Client: What stands out at this site on deoxycytidylate deaminase?

Consultant: A helical tryptophan, whose broad ring lies among leucines and an isoleucine, with a second tryptophan further along and polar residues around the rim.

Client: The target sequence is: MTVTEVTEGSVDNHIRPDWDEYGLSLAAAAATRADCTRRKVGAALMAADHSIVGTGYNGGPSKGLSCLRGECPRGRLTHEQLAADSPYDNTVGKCIALHAEWNVMLRASWAQLNGATLYITEEPCHICKNLIGGTNIQRIVWPGWEWIRNVAGVGELITSN

The starting minibinder is: GIYIEMESDNAEAELEVDGDTGTVDMWIEDKNGNEYFKESTFDISEIKNDPFKIALKAGMQVYDFLSQYESEDMTLSQDEDGNFITTVKVYPN

This is the structural model for those sequences.
């Protein structure tokens, strides 16, 4: 046998995403199904054992009404009529869509929330943060940020890596 | 059980569960003194044995109605007796 130097091995350099990268990528995939002309939000719920309980997106289960079919008063407004960052509550232009966070929670049992992490493609709205605060969800994660429940049951907002 | 607790002087909501249907009767007086009423129904045939999801769907009805008029905070919790409670606090914007 002639000795041949192997200078480049076929070493698999695959680096698996960590759990937060994985969860956020699932939320992003869910967002592609959003039924909204203005915002596309997706969410994924990961149980404490890292299994995926479910995914959700804004829009969905209102019976037959669809923002993409023009059946949402808010979705029909231009950005000159209603600025892109306008709050959803108590404003002109009623939104018919369910929030991604709510749709994801409809996929879970109460017990599955214990120690769970909710991944969302955007910062959750004020109402959703408070709603989640009454559950045993441990963390909410969105790009660049996380909310973590402390030992007193109070959530803390911090910057994620 | 399943309850809605309203922390407000100017709004009320009550959940009734009957067979396959949840019904939420709601009332609010806005800051101009106008009164609004709504009765919302939702199907619970697939979640009849899941009080968490019934409470969550009831909360969705309350949010859909009240957010047109006032800001609110909402939580969903389970008390020591096992009841699921949607607590709603309404306050001026």
């Amino acid at each position: 046998m002639t000795v041949t130097e192997v200078t480049e091995g076929s070493v698999d350099n695959h680096i698996r995403p960590d759990w937060d990268e994985y969860g956020l990528s699932l939320a992003a995939a869910a967002a592609t199904r959003a039924d909204c002309t203005r915002r596309k939000v997706g969410a994924a719920l990961m149980a404490a054992d890292h299994s995926i309980v479910g995914t959700g997106y804004n829009g969905g289960p209102s019976k037959g009404l669809s923002c993409l079919r023009g059946e949402c008063p808010r979705g029909r407004l231009t950005h000159e009529q209603l600025a892109a960052d306008s709050p959803y509550d108590n404003t002109v232009g009623k939104c018919i869509a369910l929030h991604a966070e709510w749709n994801v929670m409809l996929r879970a049992s109460w017990a599955q929330l214990n120690g769970a992490t909710l991944y969302i493609t955007e910062e959750p709205c004020h109402i959703c943060k408070n709603l989640i605060g009454g559950t045993n969800i441990q963390r909410i994660v969105w790009p660049g940020w996380e909310w973590i429940r402390n030992v007193a049951g109070v959530g803390e907002l911090i910057t994620s890596n | 059980g399943i309850y809605i607790e309203m922390e407000s002087d100017n709004a009320e909501a009550e959940l009734e569960v009957d067979g396959d249907t949840g019904t939420v009767d709601m009332w609010i007086e806005d800051k101009n003194g106008n009164e609004y009423f709504k009765e919302s129904t939702f199907d619970i045939s697939e979640i009849k044995n899941d009080p968490f999801k019934i409470a969550l769907k009831a909360g969705m009805q309350v949010y859909d109605f009240l957010s047109q008029y006032e800001s609110e905070d909402m939580t969903l919790s389970q008390d020591e007796d096992g009841n699921f409670i949607t607590t709603v606090k309404v306050y001026p914007n």

How do they meet?

Consultant: The binder's helix lies across the target's Trp102, Met105 and Leu106, while its fifth strand runs past Ile127, Asn130 and Leu131 toward Trp110. Residues I name from 89 upward are the target's, except the binder's Asn93. All structures here are predicted, and every outcome is computed from their interfaces rather than measured. Each mutant is compared with the template, the best design so far.

Client: What do L56T and Q68M do in the helix?

Consultant: The mutant ranks worse. Leu56 rests against the target's Met105 and Leu106; the smaller, more polar threonine keeps only Leu106, probably underfilling this greasy patch. Lys53 also loses its hydrogen bond to the Ala108 backbone, and Met68 gives up glutamine's faint contacts.

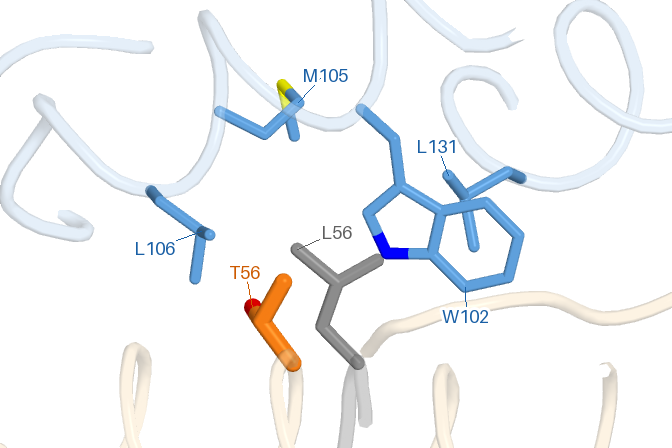
L56T near Met105 and Leu106, with the old side chain gray, the new one orange and target residues blue. Throughout, dashed lines are the polar contacts of just the one model drawn; some don't hold up in repeat predictions, and the text doesn't count them.

Client: And L56I with M60W?

Consultant: The ranking is essentially unchanged, so the template stays. Isoleucine preserves leucine's contacts. Trp60 reaches the target's Ala97 and His99 but leaves Leu106, while Lys57 and Tyr63 lose packing. Gains and losses may cancel.

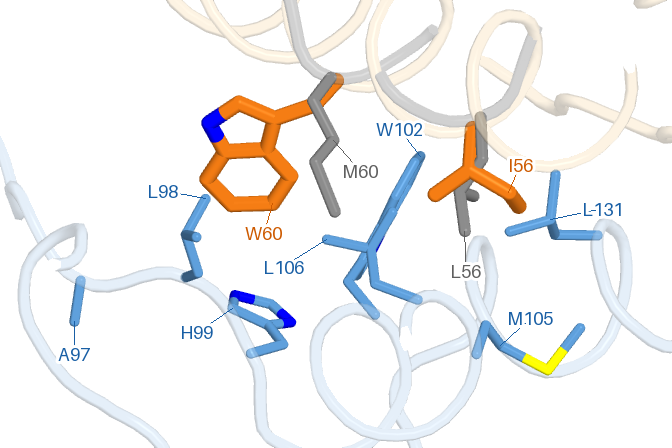
M60W and L56I beside the target's Leu98, Trp102, Met105 and Leu106.

Client: What about L76F and S77L in the strand?

Consultant: The modelled interface deteriorates. Leu76 only grazes the target, and phenylalanine does no more despite its size, losing the brush with Trp110. Leu77 finds no lasting partner. Such faint contacts leave the cause unclear.

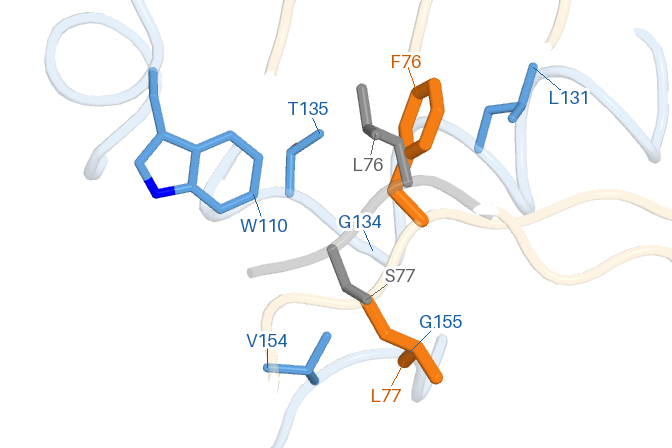
L76F and S77L near the target's Trp110, Leu131 and Gly134.

Client: Suppose we take T75L and L76M?

Consultant: That ranks worse. Met76 settles against the target's Leu131, but position 75 trades Asn130 for Gly134. Threonine may suit that polar neighbour better, though neither substitution is tested alone.

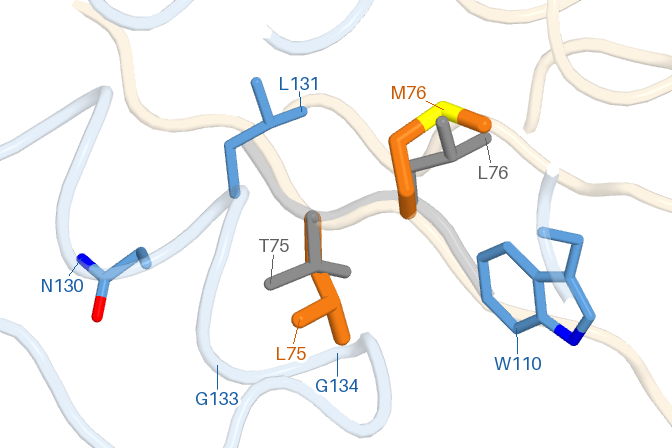
T75L and L76M by the target's Asn130, Leu131 and Gly134.

Client: How does K53E, S71V and Q78M fare?

Consultant: It ranks far worse, with no reliable placement on the target. In the template, Lys53 hydrogen-bonds to the Ala108 backbone and Gln78 to Trp110, while Ser71 hardly participates. Glutamate cannot donate to a backbone carbonyl and methionine is a poor hydrogen-bond partner, so both links may be lost.

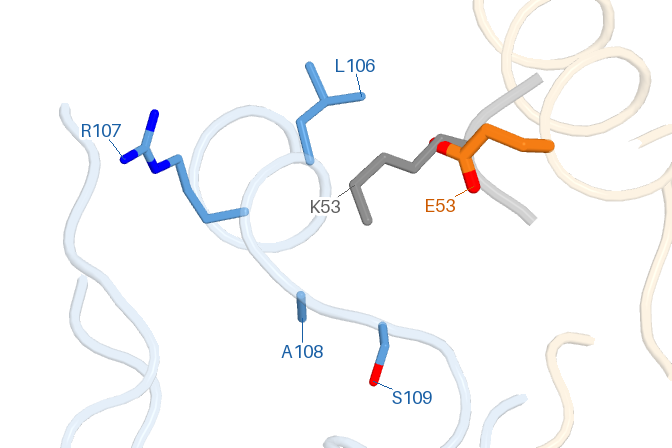
K53E laid onto the earlier design's pose, near the target's Leu106 and Ala108.

Client: What comes of E70A with S77T?

Consultant: The modelled interface improves, and this becomes the template. Threonine packs against the target's Gly134, which serine merely brushed, and Leu76 now meets Trp110 and Lys53 meets Arg107. Threonine favors strands and may steady this one. Position 70 remains peripheral, but removing its charge could also contribute.

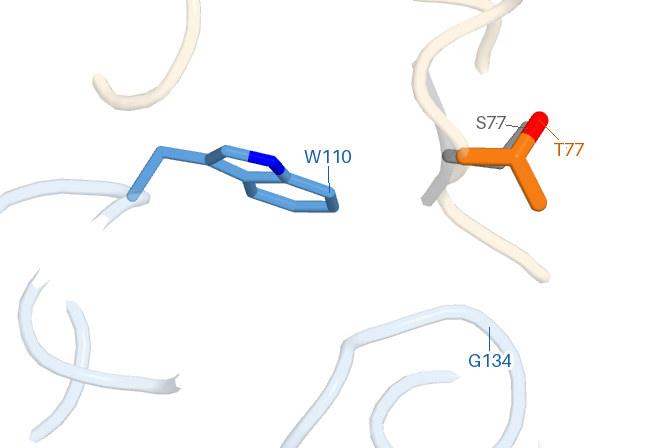
S77T beside the target's Trp110 and Gly134.

Client: From there, K53N and T77A?

Consultant: The modelled interaction gets weaker. Lys53 lies along the target's Leu106 and Arg107 and bonds to the Ala108 backbone. The shorter asparagine manages only a hydrogen bond to the Leu106 backbone. Ala77 still contacts Gly134, so lysine's lost reach is the likelier cause.

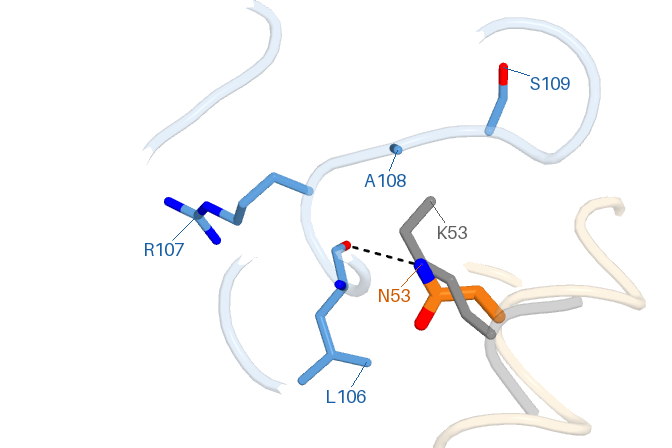
K53N facing the target's Leu106, Arg107 and Ala108.

Client: What of A70I, F84V and N93L?

Consultant: This mutant ranks far worse and has no dependable pose. The binder's Ala70 and Asn93 scarcely meet the target, whereas Phe84, on the sixth strand, packs against Trp110. Losing that ring is a plausible cause, though altered binder folding could matter too.

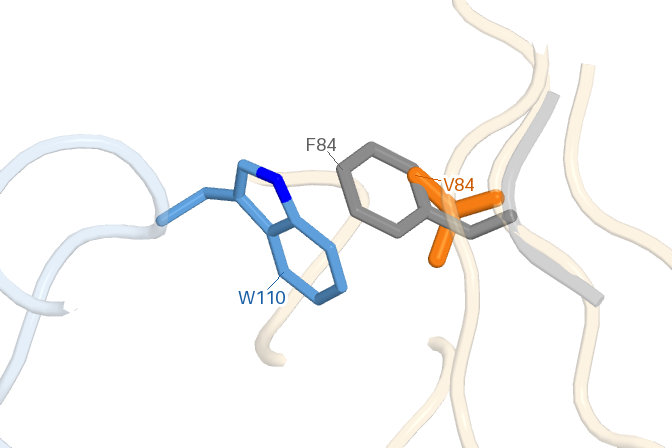
F84V next to the target's Trp110.

Client: And K53R with Y69F?

Consultant: It ranks worse. Arginine hydrogen-bonds to the target's backbone at Leu106, Arg107 and Ala108, but lysine's packing disappears, as does Lys57's contact with Leu106. Neither ring at 69 engages the target steadily. Extra hydrogen bonds apparently need not repay lost packing.

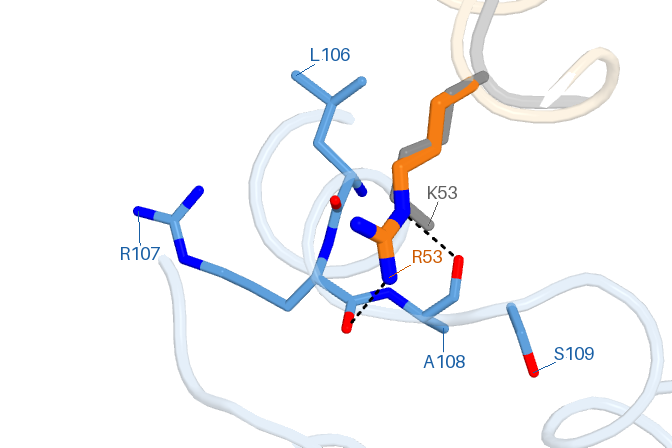
K53R along the target's Leu106, Arg107 and Ala108.

Client: How about K53S with Y69I?

Consultant: The modelled interface deteriorates sharply. Serine only skims Leu106 and Ala108, seemingly too short to replace lysine. The target's Lys94 switches its salt bridge from the binder's Asp64 to Glu72, and Phe52 and Asp73 lose contacts. Ile69 stays clear of the target but might disturb the helix.

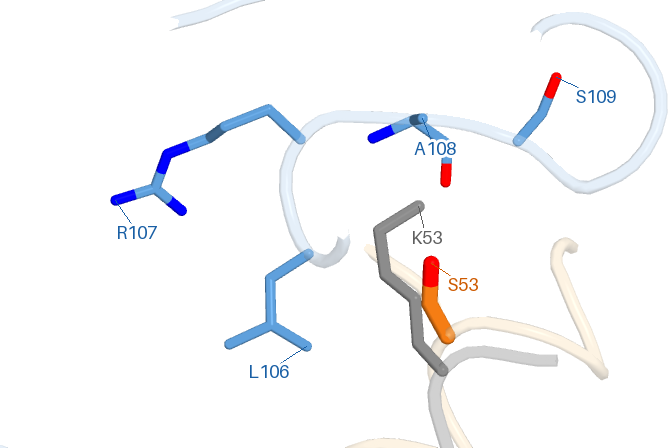
K53S near the target's Leu106 and Ala108.

Client: What happens with M60L, Y63D and A70L?

Consultant: The modelled interaction gets weaker. Tyr63 covers the target's Trp102 and Ile127; aspartate hardly reaches them and brings charge to a nonpolar surface, a likely cost. Leu60 exchanges Leu106 for Leu98, and Leu70 has no stable contact.

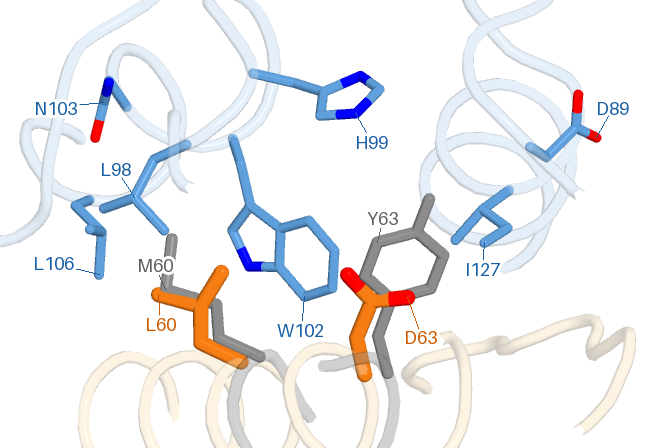
M60L and Y63D around the target's Leu98, Trp102, Leu106 and Ile127.

Client: And S67A with M74K?

Consultant: That ranks far worse. Lys74 keeps the backbone hydrogen bond with the target's Leu131 but shifts from Ile127 to Trp102 and Leu131, where its charge is probably poorly accommodated. Ala67, in the helix, gains packing on Lys94 and Ile96, while Lys57, Asp73 and Leu76 lose contacts.

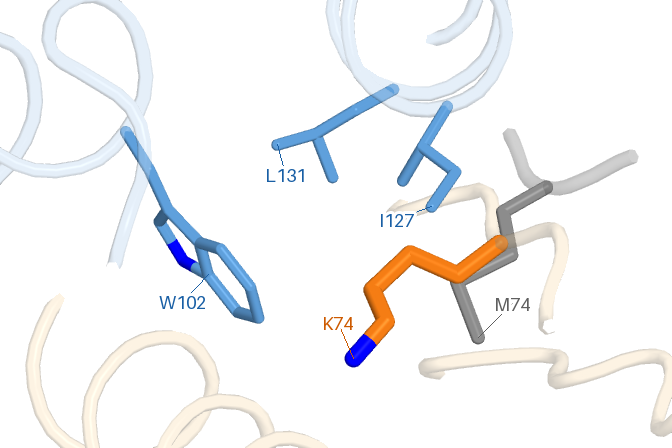
M74K among the target's Trp102, Ile127 and Leu131.

Client: Where do Y63E, Y69W and F84L lead?

Consultant: To a much weaker modelled interaction. Glu63 retains the target's Trp102 but loses Ile127, as does Met74. Leu84 still meets Trp110, and Trp69 remains uninvolved. As with aspartate, an acid seems a poor replacement for Tyr63, although the other substitutions may share the blame.

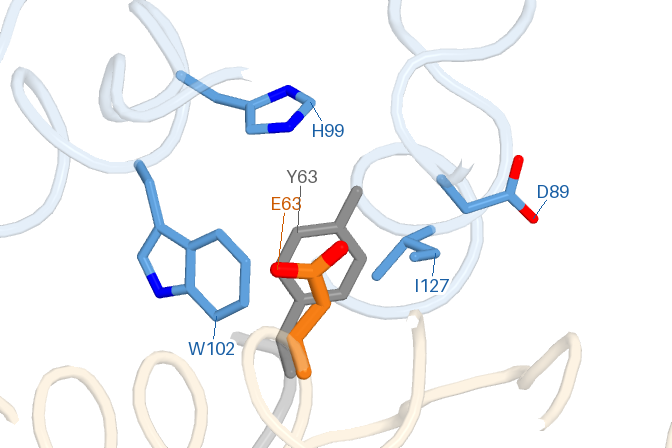
Y63E beside the target's Trp102 and Ile127.

Client: What about D73A and L76Y?

Consultant: The mutant ranks far worse, and the prediction cannot place it confidently. Alanine cannot make Asp73's hydrogen bonds to the target's His126 and Asn130, and tyrosine may be too bulky where Leu76 meets Trp110. Either could be responsible.

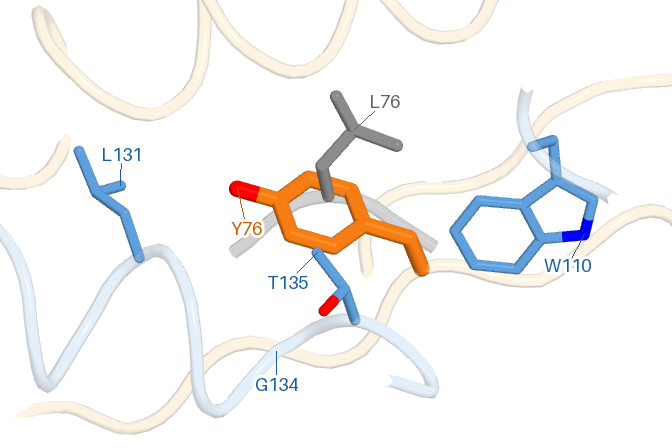
L76Y near the target's Trp110, Leu131 and Gly134.

Client: How does M60F with E72M do?

Consultant: It ranks better and becomes the template. Phe60 keeps the target's Trp102 and exchanges Leu106 for Leu98. Met72 contacts Ile127 as glutamate did, but without a charge, which may suit that hydrophobic neighbour. Met74 gains Trp102 and a backbone hydrogen bond to Asn130, while Lys53 and Lys57 lose some packing. The credit cannot be divided.

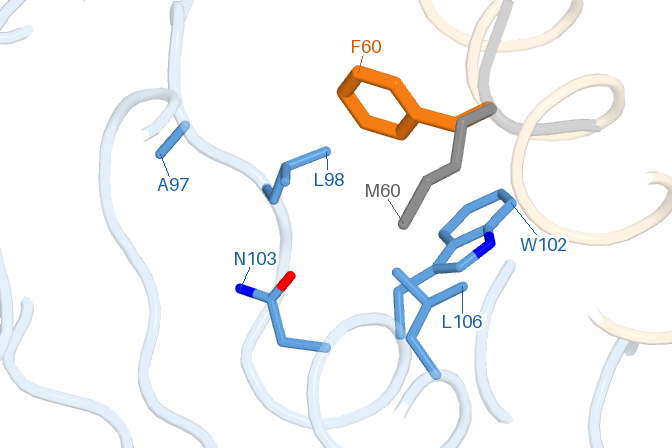
M60F by the target's Leu98, Trp102 and Leu106.

Client: And G59F, F60M and L76I?

Consultant: The modelled interaction gets stronger, so all three carry forward. Gly59 has no side chain to offer; phenylalanine spans the target's Trp102, Ile127 and Leu131, apparently filling a hydrophobic gap. Restored Met60 regains Leu106, Ile76 settles on Leu131, and Lys53 and Lys57 recover their packing, though Met72 leaves Ile127. Phe59 is the most conspicuous gain, but it is never tested alone.

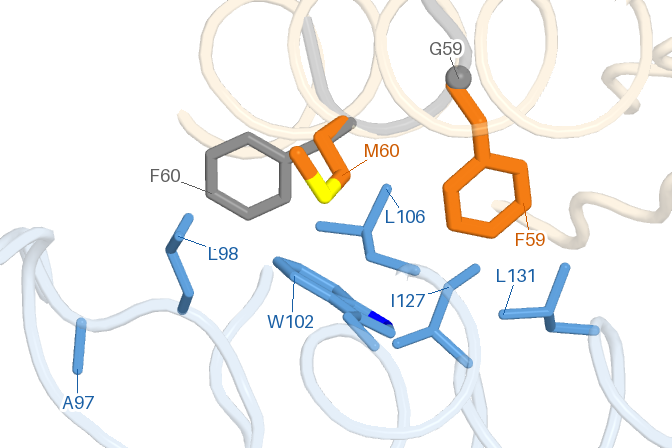
G59F and F60M against the target's Trp102, Leu106, Ile127 and Leu131.

Client: What do L56V and I76K do?

Consultant: They rank far worse, leaving no trustworthy pose. The binder's Leu56 and Ile76 both touch the target's Leu131, and Leu56 also covers Met105 and Leu106. Shortening one and charging the other plausibly undermines that cluster.

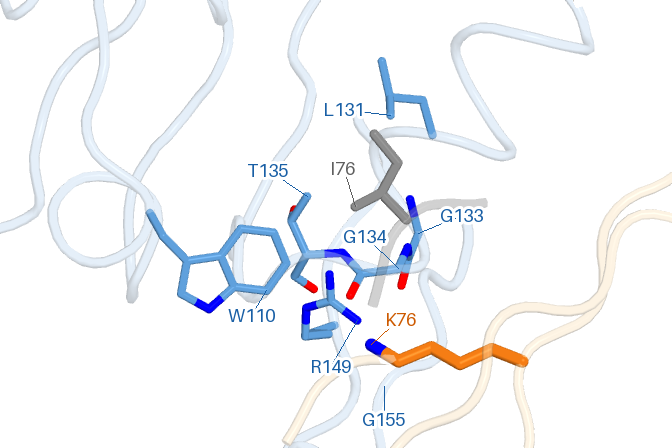
I76K laid onto the earlier design's pose, near the target's Trp110 and Leu131.

Client: And M74N with T77E?

Consultant: The modelled interface deteriorates greatly. Asn74 still touches the target's Ile127 and bonds to its backbone, but the bond to Asn130 goes, along with the packing of Asp73 and Thr75 there. Glu77 keeps Gly134. Like lysine, asparagine may be too polar for position 74.

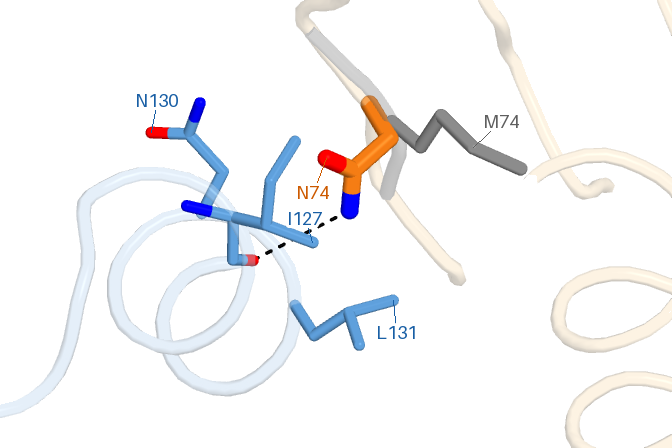
M74N beside the target's Ile127, Asn130 and Leu131.

Client: Which design is best overall?

Consultant: The one carrying G59F, E70A, E72M, L76I and S77T, with position 60 back to methionine. It ranks far better than the start, and its predicted interface is confident, although the binder's Lys38 sits near the like charge of the target's Lys94.

Its sequence is: GIYIEMESDNAEAELEVDGDTGTVDMWIEDKNGNEYFKESTFDISEIKNDPFKIALKAFMQVYDFLSQYASMDMTITQDEDGNFITTVKVYPN

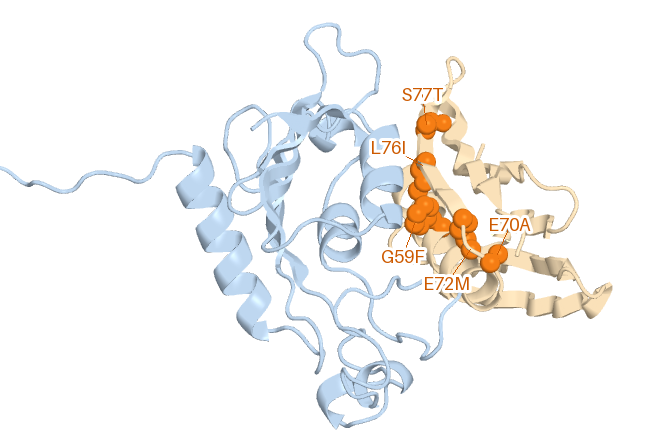
The final complex, with the target pale blue, the binder pale orange and side chains that differ from the start as orange spheres.

Client: So what does this target want from a binder?

Consultant: The predictions favor a continuous hydrophobic face over the target's Trp102, Met105, Leu106, Ile127 and Leu131. The binder's helix supplies it through leucine or isoleucine at 56, aromatics at 59 and 63, and a sizeable nonpolar residue at 60; the strand adds methionine at 74 and a branched aliphatic at 76. Around the target's Trp110, they favor keeping Phe52, Phe84 and hydrogen-bonding Gln78.

At the rim, they favor Lys53 reaching the target's backbone, Asp64 pairing with Lys94, Asp73 and Thr75 beside Asn130, compact Thr77 against Gly134, and uncharged residues at 70 and 72. They argue against shrinking 53, 56 or 84, acids at 63, polar residues at 74, and rings or charge at 76. Because the substitutions come in combination, each preference remains an inference.